# Swapping side chains on a minibinder against a DUF4189 protein

The target is a DUF4189 domain-containing protein from Luteimonas.

Target sequence: MLFLATGFASAQTACPQGVAAGSAQCGPSSLVNPGSAADYVQPVPKIKWESSWGAIASDNKGIFGILTDLPSRRSAKKAAVEECRRRGGDGCSVNLVFKNQCAAVGASDENAFASGAPTIEEATARAMQRCRTANGEGECRVFYAGCSMAKRVW

Starting minibinder, 72 residues: MKLYDVYLDDGEGTATMRVTEDEARRIVRDFIRRMEPDDKDVGLDDINPSNFEWSAYDMESGLTYIAIIELA

None of these binders has been made or tested, and every structure and outcome is computed.

The binder's third strand, from Asn51 to Tyr57, pairs backbone to backbone with the target's Asn95, Val97 and Lys99. An acidic binder loop faces the target's Arg73, Arg74 and Lys77, while the fourth strand passes the target's Arg126 and Arg130. Each variant is built on, and compared with, the best design so far, called the template.

## 1. E36M + E53W

A note on E36M + E53W: predicted binding goes down sharply. In the template, binder Glu36 forms a salt bridge with the target's Lys99, and binder Glu53 does so with Arg126 and Arg130. The variant removes both charges and finds no reliable docking position, but neither swap can be blamed alone.

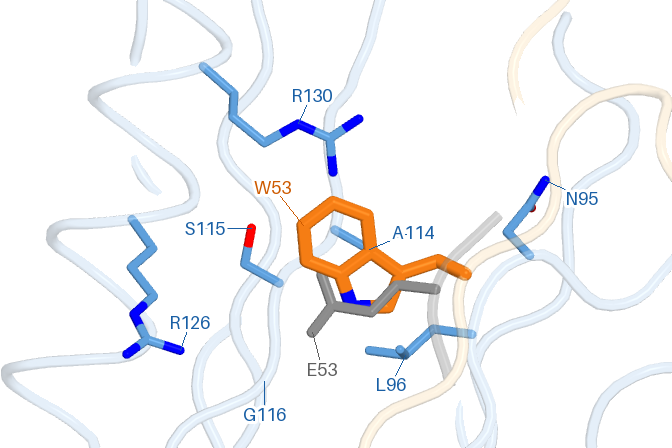
E53W near the target's Leu96, Arg126 and Arg130, with the old side chain gray, the new one orange and target residues blue. The close-ups each come from a single predicted structure, whose polar contacts are dashed; some don't hold up in repeat predictions, and the text doesn't count them.

## 2. F52Y

When F52Y enters the template, predicted binding holds steady. Either ring on the binder's third strand rests against the target's Val94, and the added hydroxyl gains no partner there.

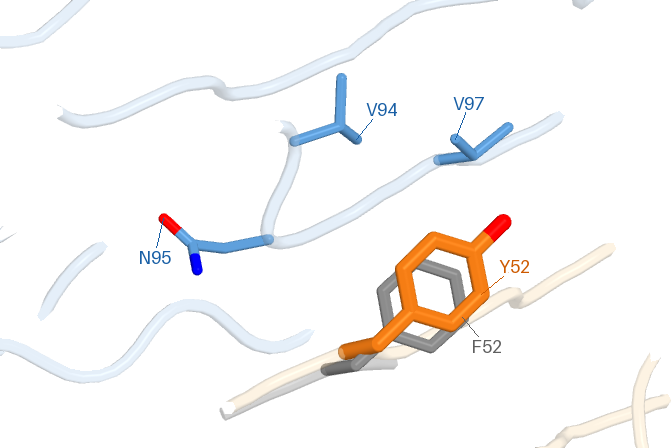
F52Y beside the target's Val94, Asn95 and Val97.

## 3. E70A

If E70A is built into the binder, the target is expected to find it a much unchanged partner. The fourth strand loses its salt bridge to the target's Arg130, and binder Asn51 loses a hydrogen bond to the target's Ala112 backbone. Both appear dispensable.

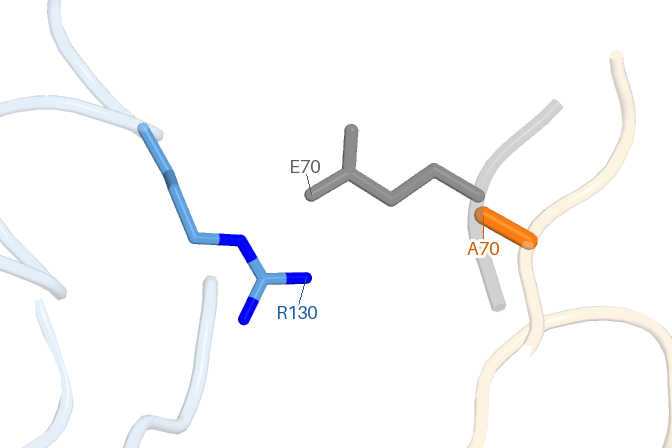
E70A near the target's Arg130.

## 4. A56E + E70Q

A56E + E70Q on the binder: predicted binding is flat against the template. Glu56 adds a salt bridge to the target's Lys99, while Gln70 trades its bridge to the target's Arg130 for a hydrogen bond. The effects may cancel, or both may be small.

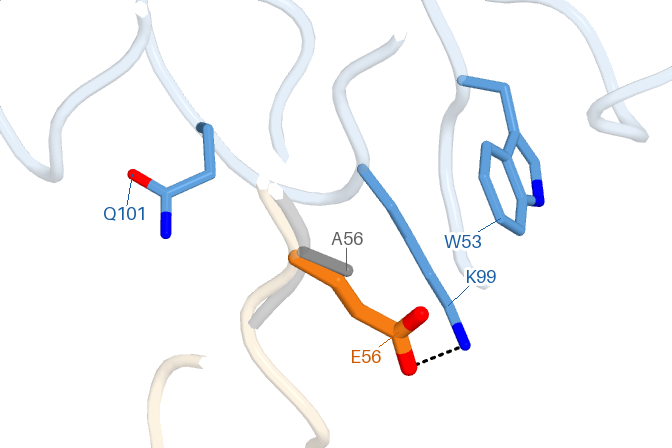
A56E with the target's Trp53, Lys99 and Gln101.

## 5. A56S

A56S leaves modelled binding about the same. Serine keeps alanine's packing against the target's Lys99 and adds a hydrogen bond, which may be worth little in competition with water.

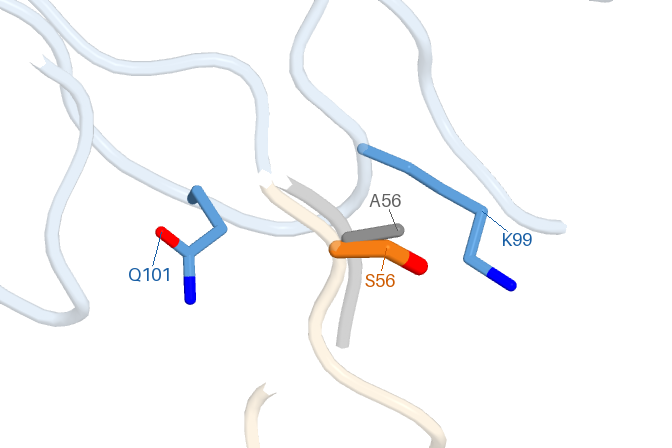
A56S beside the target's Lys99 and Gln101.

## 6. S55Q

The predicted outcome for S55Q, relative to the template, is a wash. Glutamine preserves the strand pairing and the hydrogen bond to the target's Gln101. It also reaches the target's Gly116, to no evident benefit.

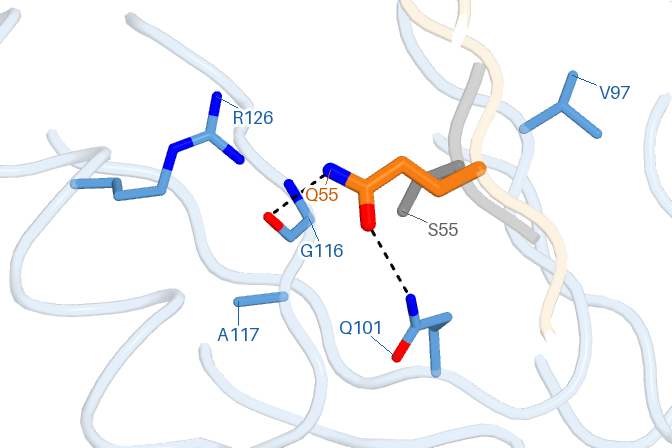
S55Q among the target's Val97, Gln101 and Gly116.

## 7. I68R

A note on I68R: predicted binding goes up. Ile68, on the binder's fourth strand, only grazes the target's Arg126 and Arg130. Arginine puts a positive charge beside them, which would normally repel, and binder Glu53 loses its bridge to Arg130. The contacts do not explain the gain. This variant becomes the template.

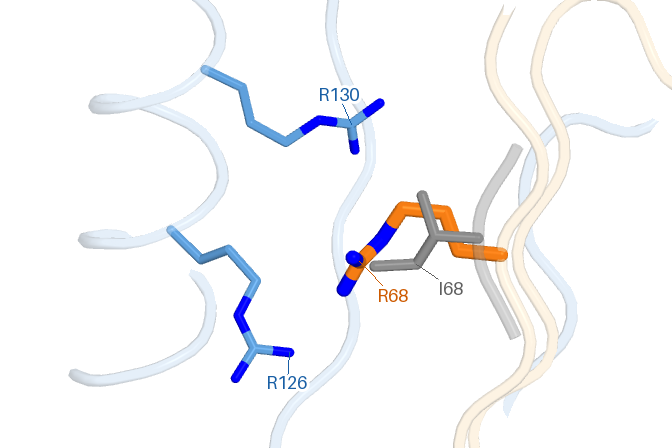
I68R facing the target's Arg126 and Arg130.

## 8. E36D

When E36D is introduced, computed binding declines. This binder loop residue keeps its salt bridge to the target's Lys99 but stops packing against that lysine and the target's Trp53. Aspartate is one carbon shorter, so reach probably matters here.

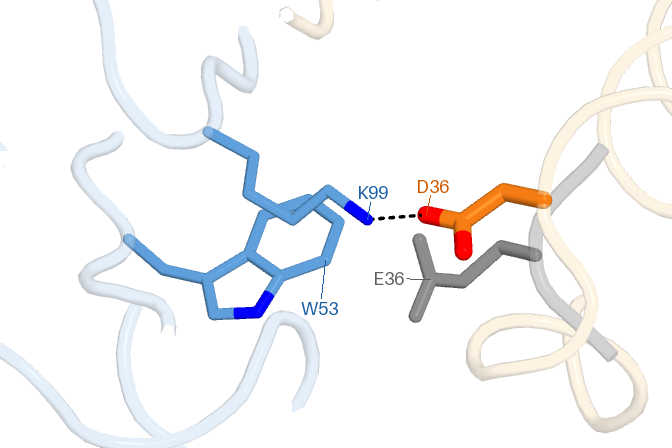
E36D near the target's Trp53 and Lys99.

## 9. N51H + E53Y

With N51H + E53Y engineered in, the target is predicted to find the binder a far looser partner. Both positions normally hydrogen-bond through their backbones to the target's Asn95. With rings at both, the complex has no dependable arrangement, and their separate effects are unknown.

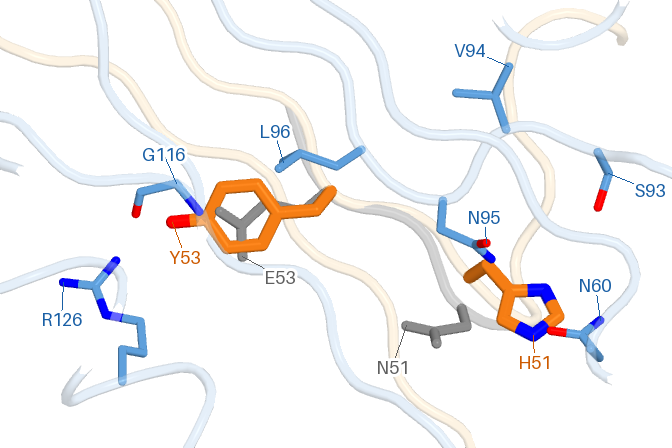
N51H + E53Y laid onto the template's pose, near the target's Val94, Asn95, Leu96 and Gly116.

## 10. M59S

M59S on the binder: predicted binding is far down on the template. Met59, in the loop after the third strand, nestles against the target's Trp49 and Ala150. Small, polar serine makes no lasting contact, suggesting that this greasy patch is an important anchor.

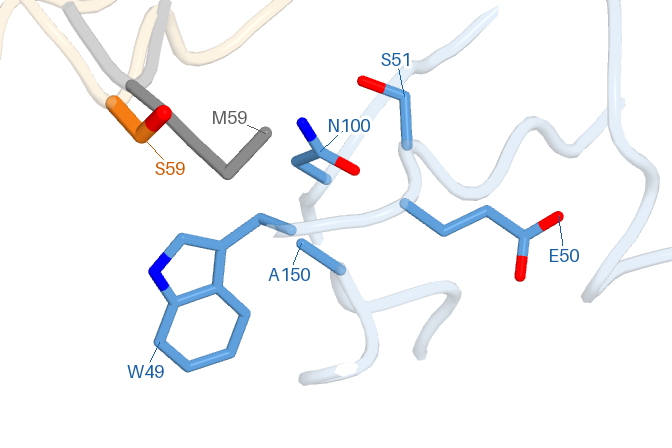
M59S by the target's Trp49, Asn100 and Ala150.

## 11. E53D

E53D greatly weakens predicted binding. Binder Glu53 lies against the target's Leu96 and hydrogen-bonds to the target's Gly116 backbone. Aspartate has the same charge, yet the binder's placement becomes uncertain, which points to side-chain length.

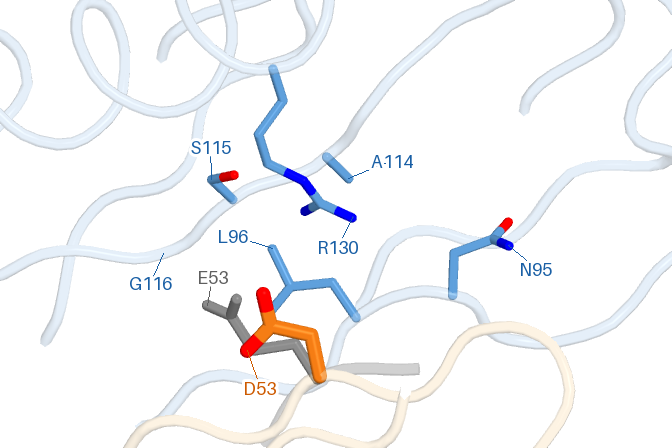
E53D near the target's Leu96, Gly116 and Arg130.

## 12. T64E

Measured against the template, the computed outcome for T64E is a draw. Thr64, on the binder's fourth strand, hydrogen-bonds to the target's Gln101. Glutamate instead packs against Gln101 and Pro118 and bridges to Arg126. Binder Tyr57 meanwhile loses a backbone bond to the target's Asn100, perhaps offsetting any benefit.

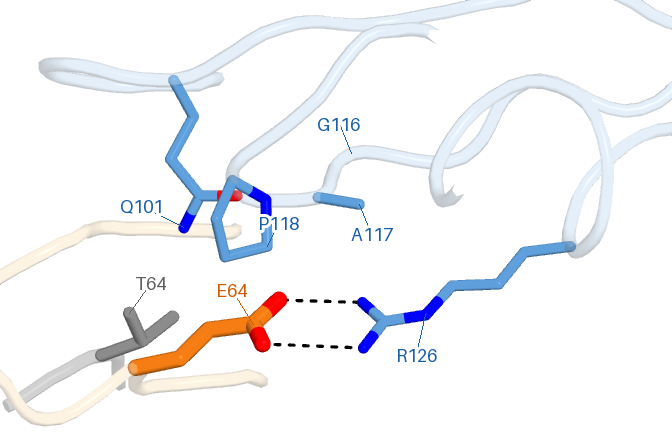
T64E among the target's Gln101, Pro118 and Arg126.

## 13. D22L

A note on D22L: predicted binding stays put. This position is on the binder's first helix, where neither side chain has a steady hold on the target.

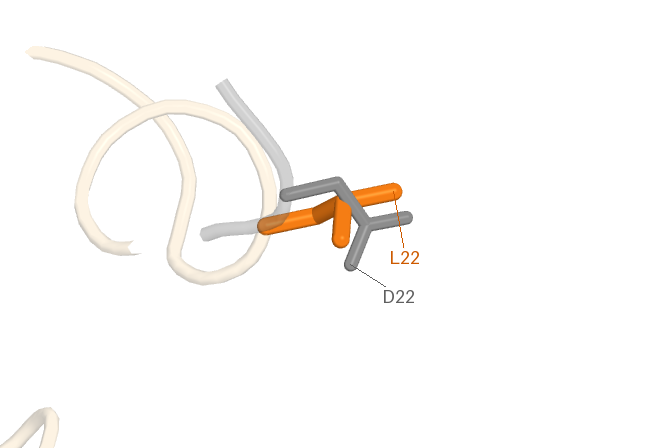
D22L, with no target residue close enough to draw.

## 14. Y57K + E70Q

When Y57K + E70Q is introduced, modelled binding improves. Lys57 keeps tyrosine's backbone bonds to the target's Lys99 and Asn100, while Gln70 gives up the salt bridge to the target's Arg130. Binder Glu53 regains its own bridge to Arg130, and binder Phe52 and Met59 add packing on Val94 and Asn100, respectively. These shifts may help, but neither swap is tried alone, so the credit cannot be divided. Both join the template.

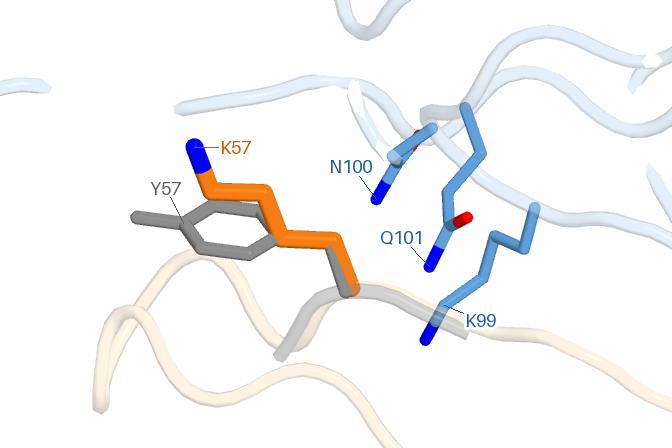
Y57K alongside the target's Lys99, Asn100 and Gln101.

## 15. E53D

If E53D is built into this newer template, the target is expected to find it a much looser partner. This time the complex can be placed. Aspartate keeps the strand pairing, the packing on the target's Leu96 and the bridge to Arg130, but loses the hydrogen bond to Gly116. Reaching that backbone may be what sets glutamate apart.

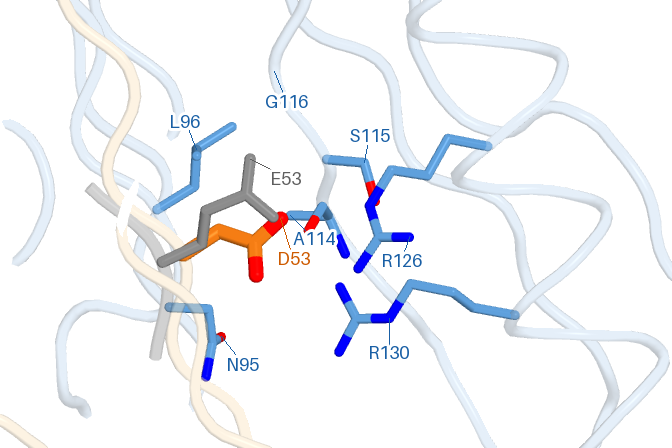
E53D with the target's Leu96, Gly116, Arg126 and Arg130.

## 16. E36Y

E36Y on the binder: predicted binding is level with the template. Tyrosine gives up glutamate's salt bridge and its contact with the target's Trp53, but lies against the target's Lys99. Taken with E36D, this suggests that packing here counts for more than charge, although the binder's acidic loop also rearranges its contacts.

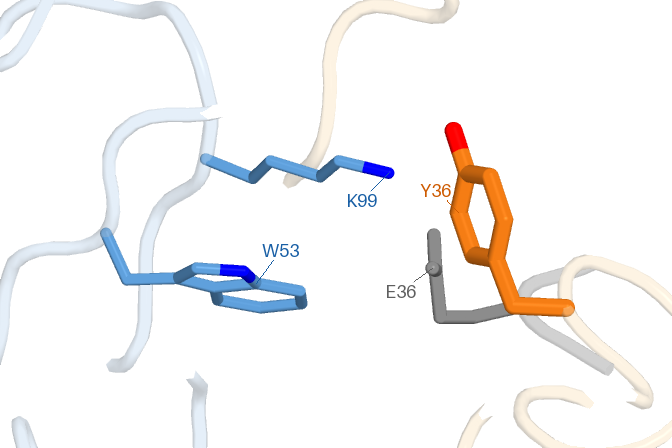
E36Y near the target's Trp53 and Lys99.

## 17. E53K

E53K severely weakens modelled binding, and the binder has no trustworthy position on the target. Lysine is long, but it cannot accept a hydrogen bond as glutamate does near the target's Gly116, and its charge probably clashes with the target's Arg130.

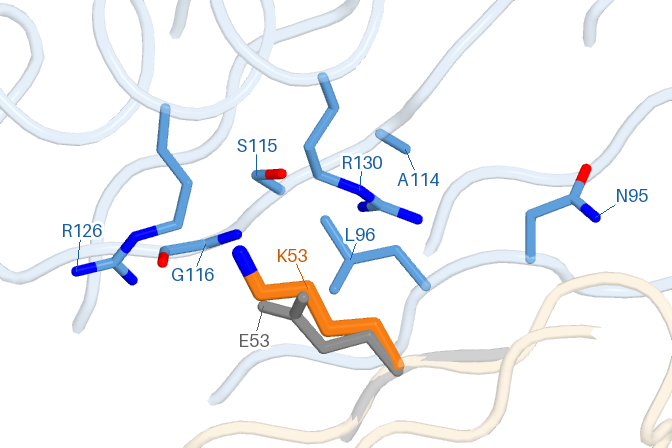
E53K laid onto the template's pose, near the target's Gly116, Arg126 and Arg130.

## 18. G43D

The predicted outcome for G43D, compared with the template, is a gain. Gly43, in the binder's acidic loop, has no stable target contact. Aspartate engages the target's Lys77 through a salt bridge and a backbone hydrogen bond. Binder Asp41 and Asp46 lose their bridges to the target's Arg73, and Asp46 now pairs with the target's Val94 backbone. The loop plausibly sits better this way, and the swap is kept.

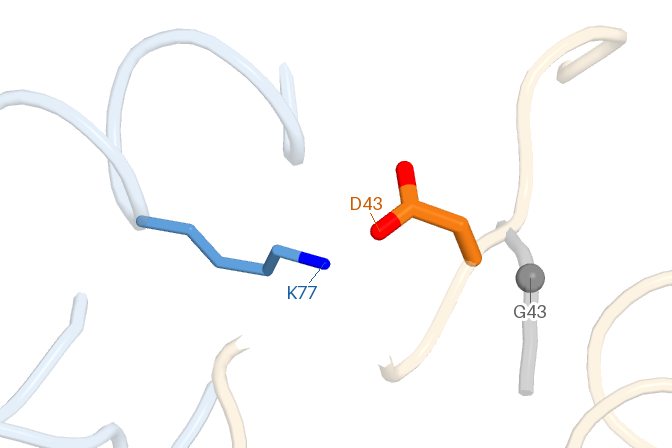
G43D beside the target's Lys77.

## The best design

The best design carries G43D + Y57K + I68R + E70Q. It is predicted to bind far better than the start, with a confidently modelled interface.

Final sequence: MKLYDVYLDDGEGTATMRVTEDEARRIVRDFIRRMEPDDKDVDLDDINPSNFEWSAKDMESGLTYIARIQLA

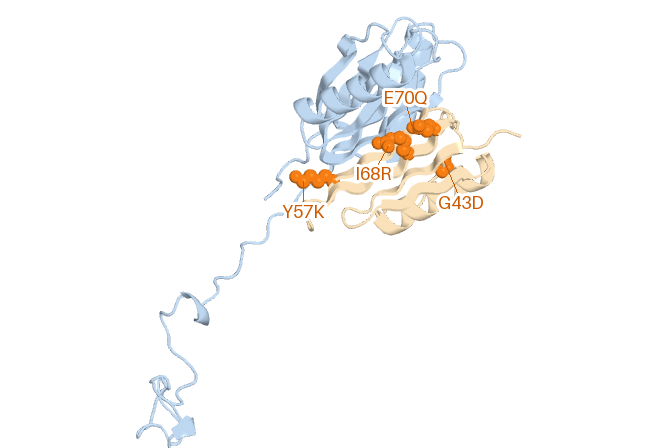
The final complex, with the target pale blue, the binder pale orange and the side chains that differ from the start as orange spheres.

## What this target wants

The predictions favor a binder strand paired with the target's Asn95, Val97 and Lys99, with glutamate at binder position 53 reaching the target's Gly116 backbone. They also favor methionine at 59 against the target's Trp49 and Ala150, an acid at 43 facing its Lys77, and a side chain at 36 large enough to pack on its Trp53 or Lys99.

Arginine at binder position 68 is favored for unclear reasons, and Lys57 and Gln70 are supported only as a pair. Positions 22, 52, 55, 56 and 64 tolerate the swaps tried, though extra polar contacts in this group bring no predicted gain.

The models argue against aspartate at binder position 36, serine at 59 and, above all, replacing Glu53: every variant that does so fares far worse, even when the negative charge is kept.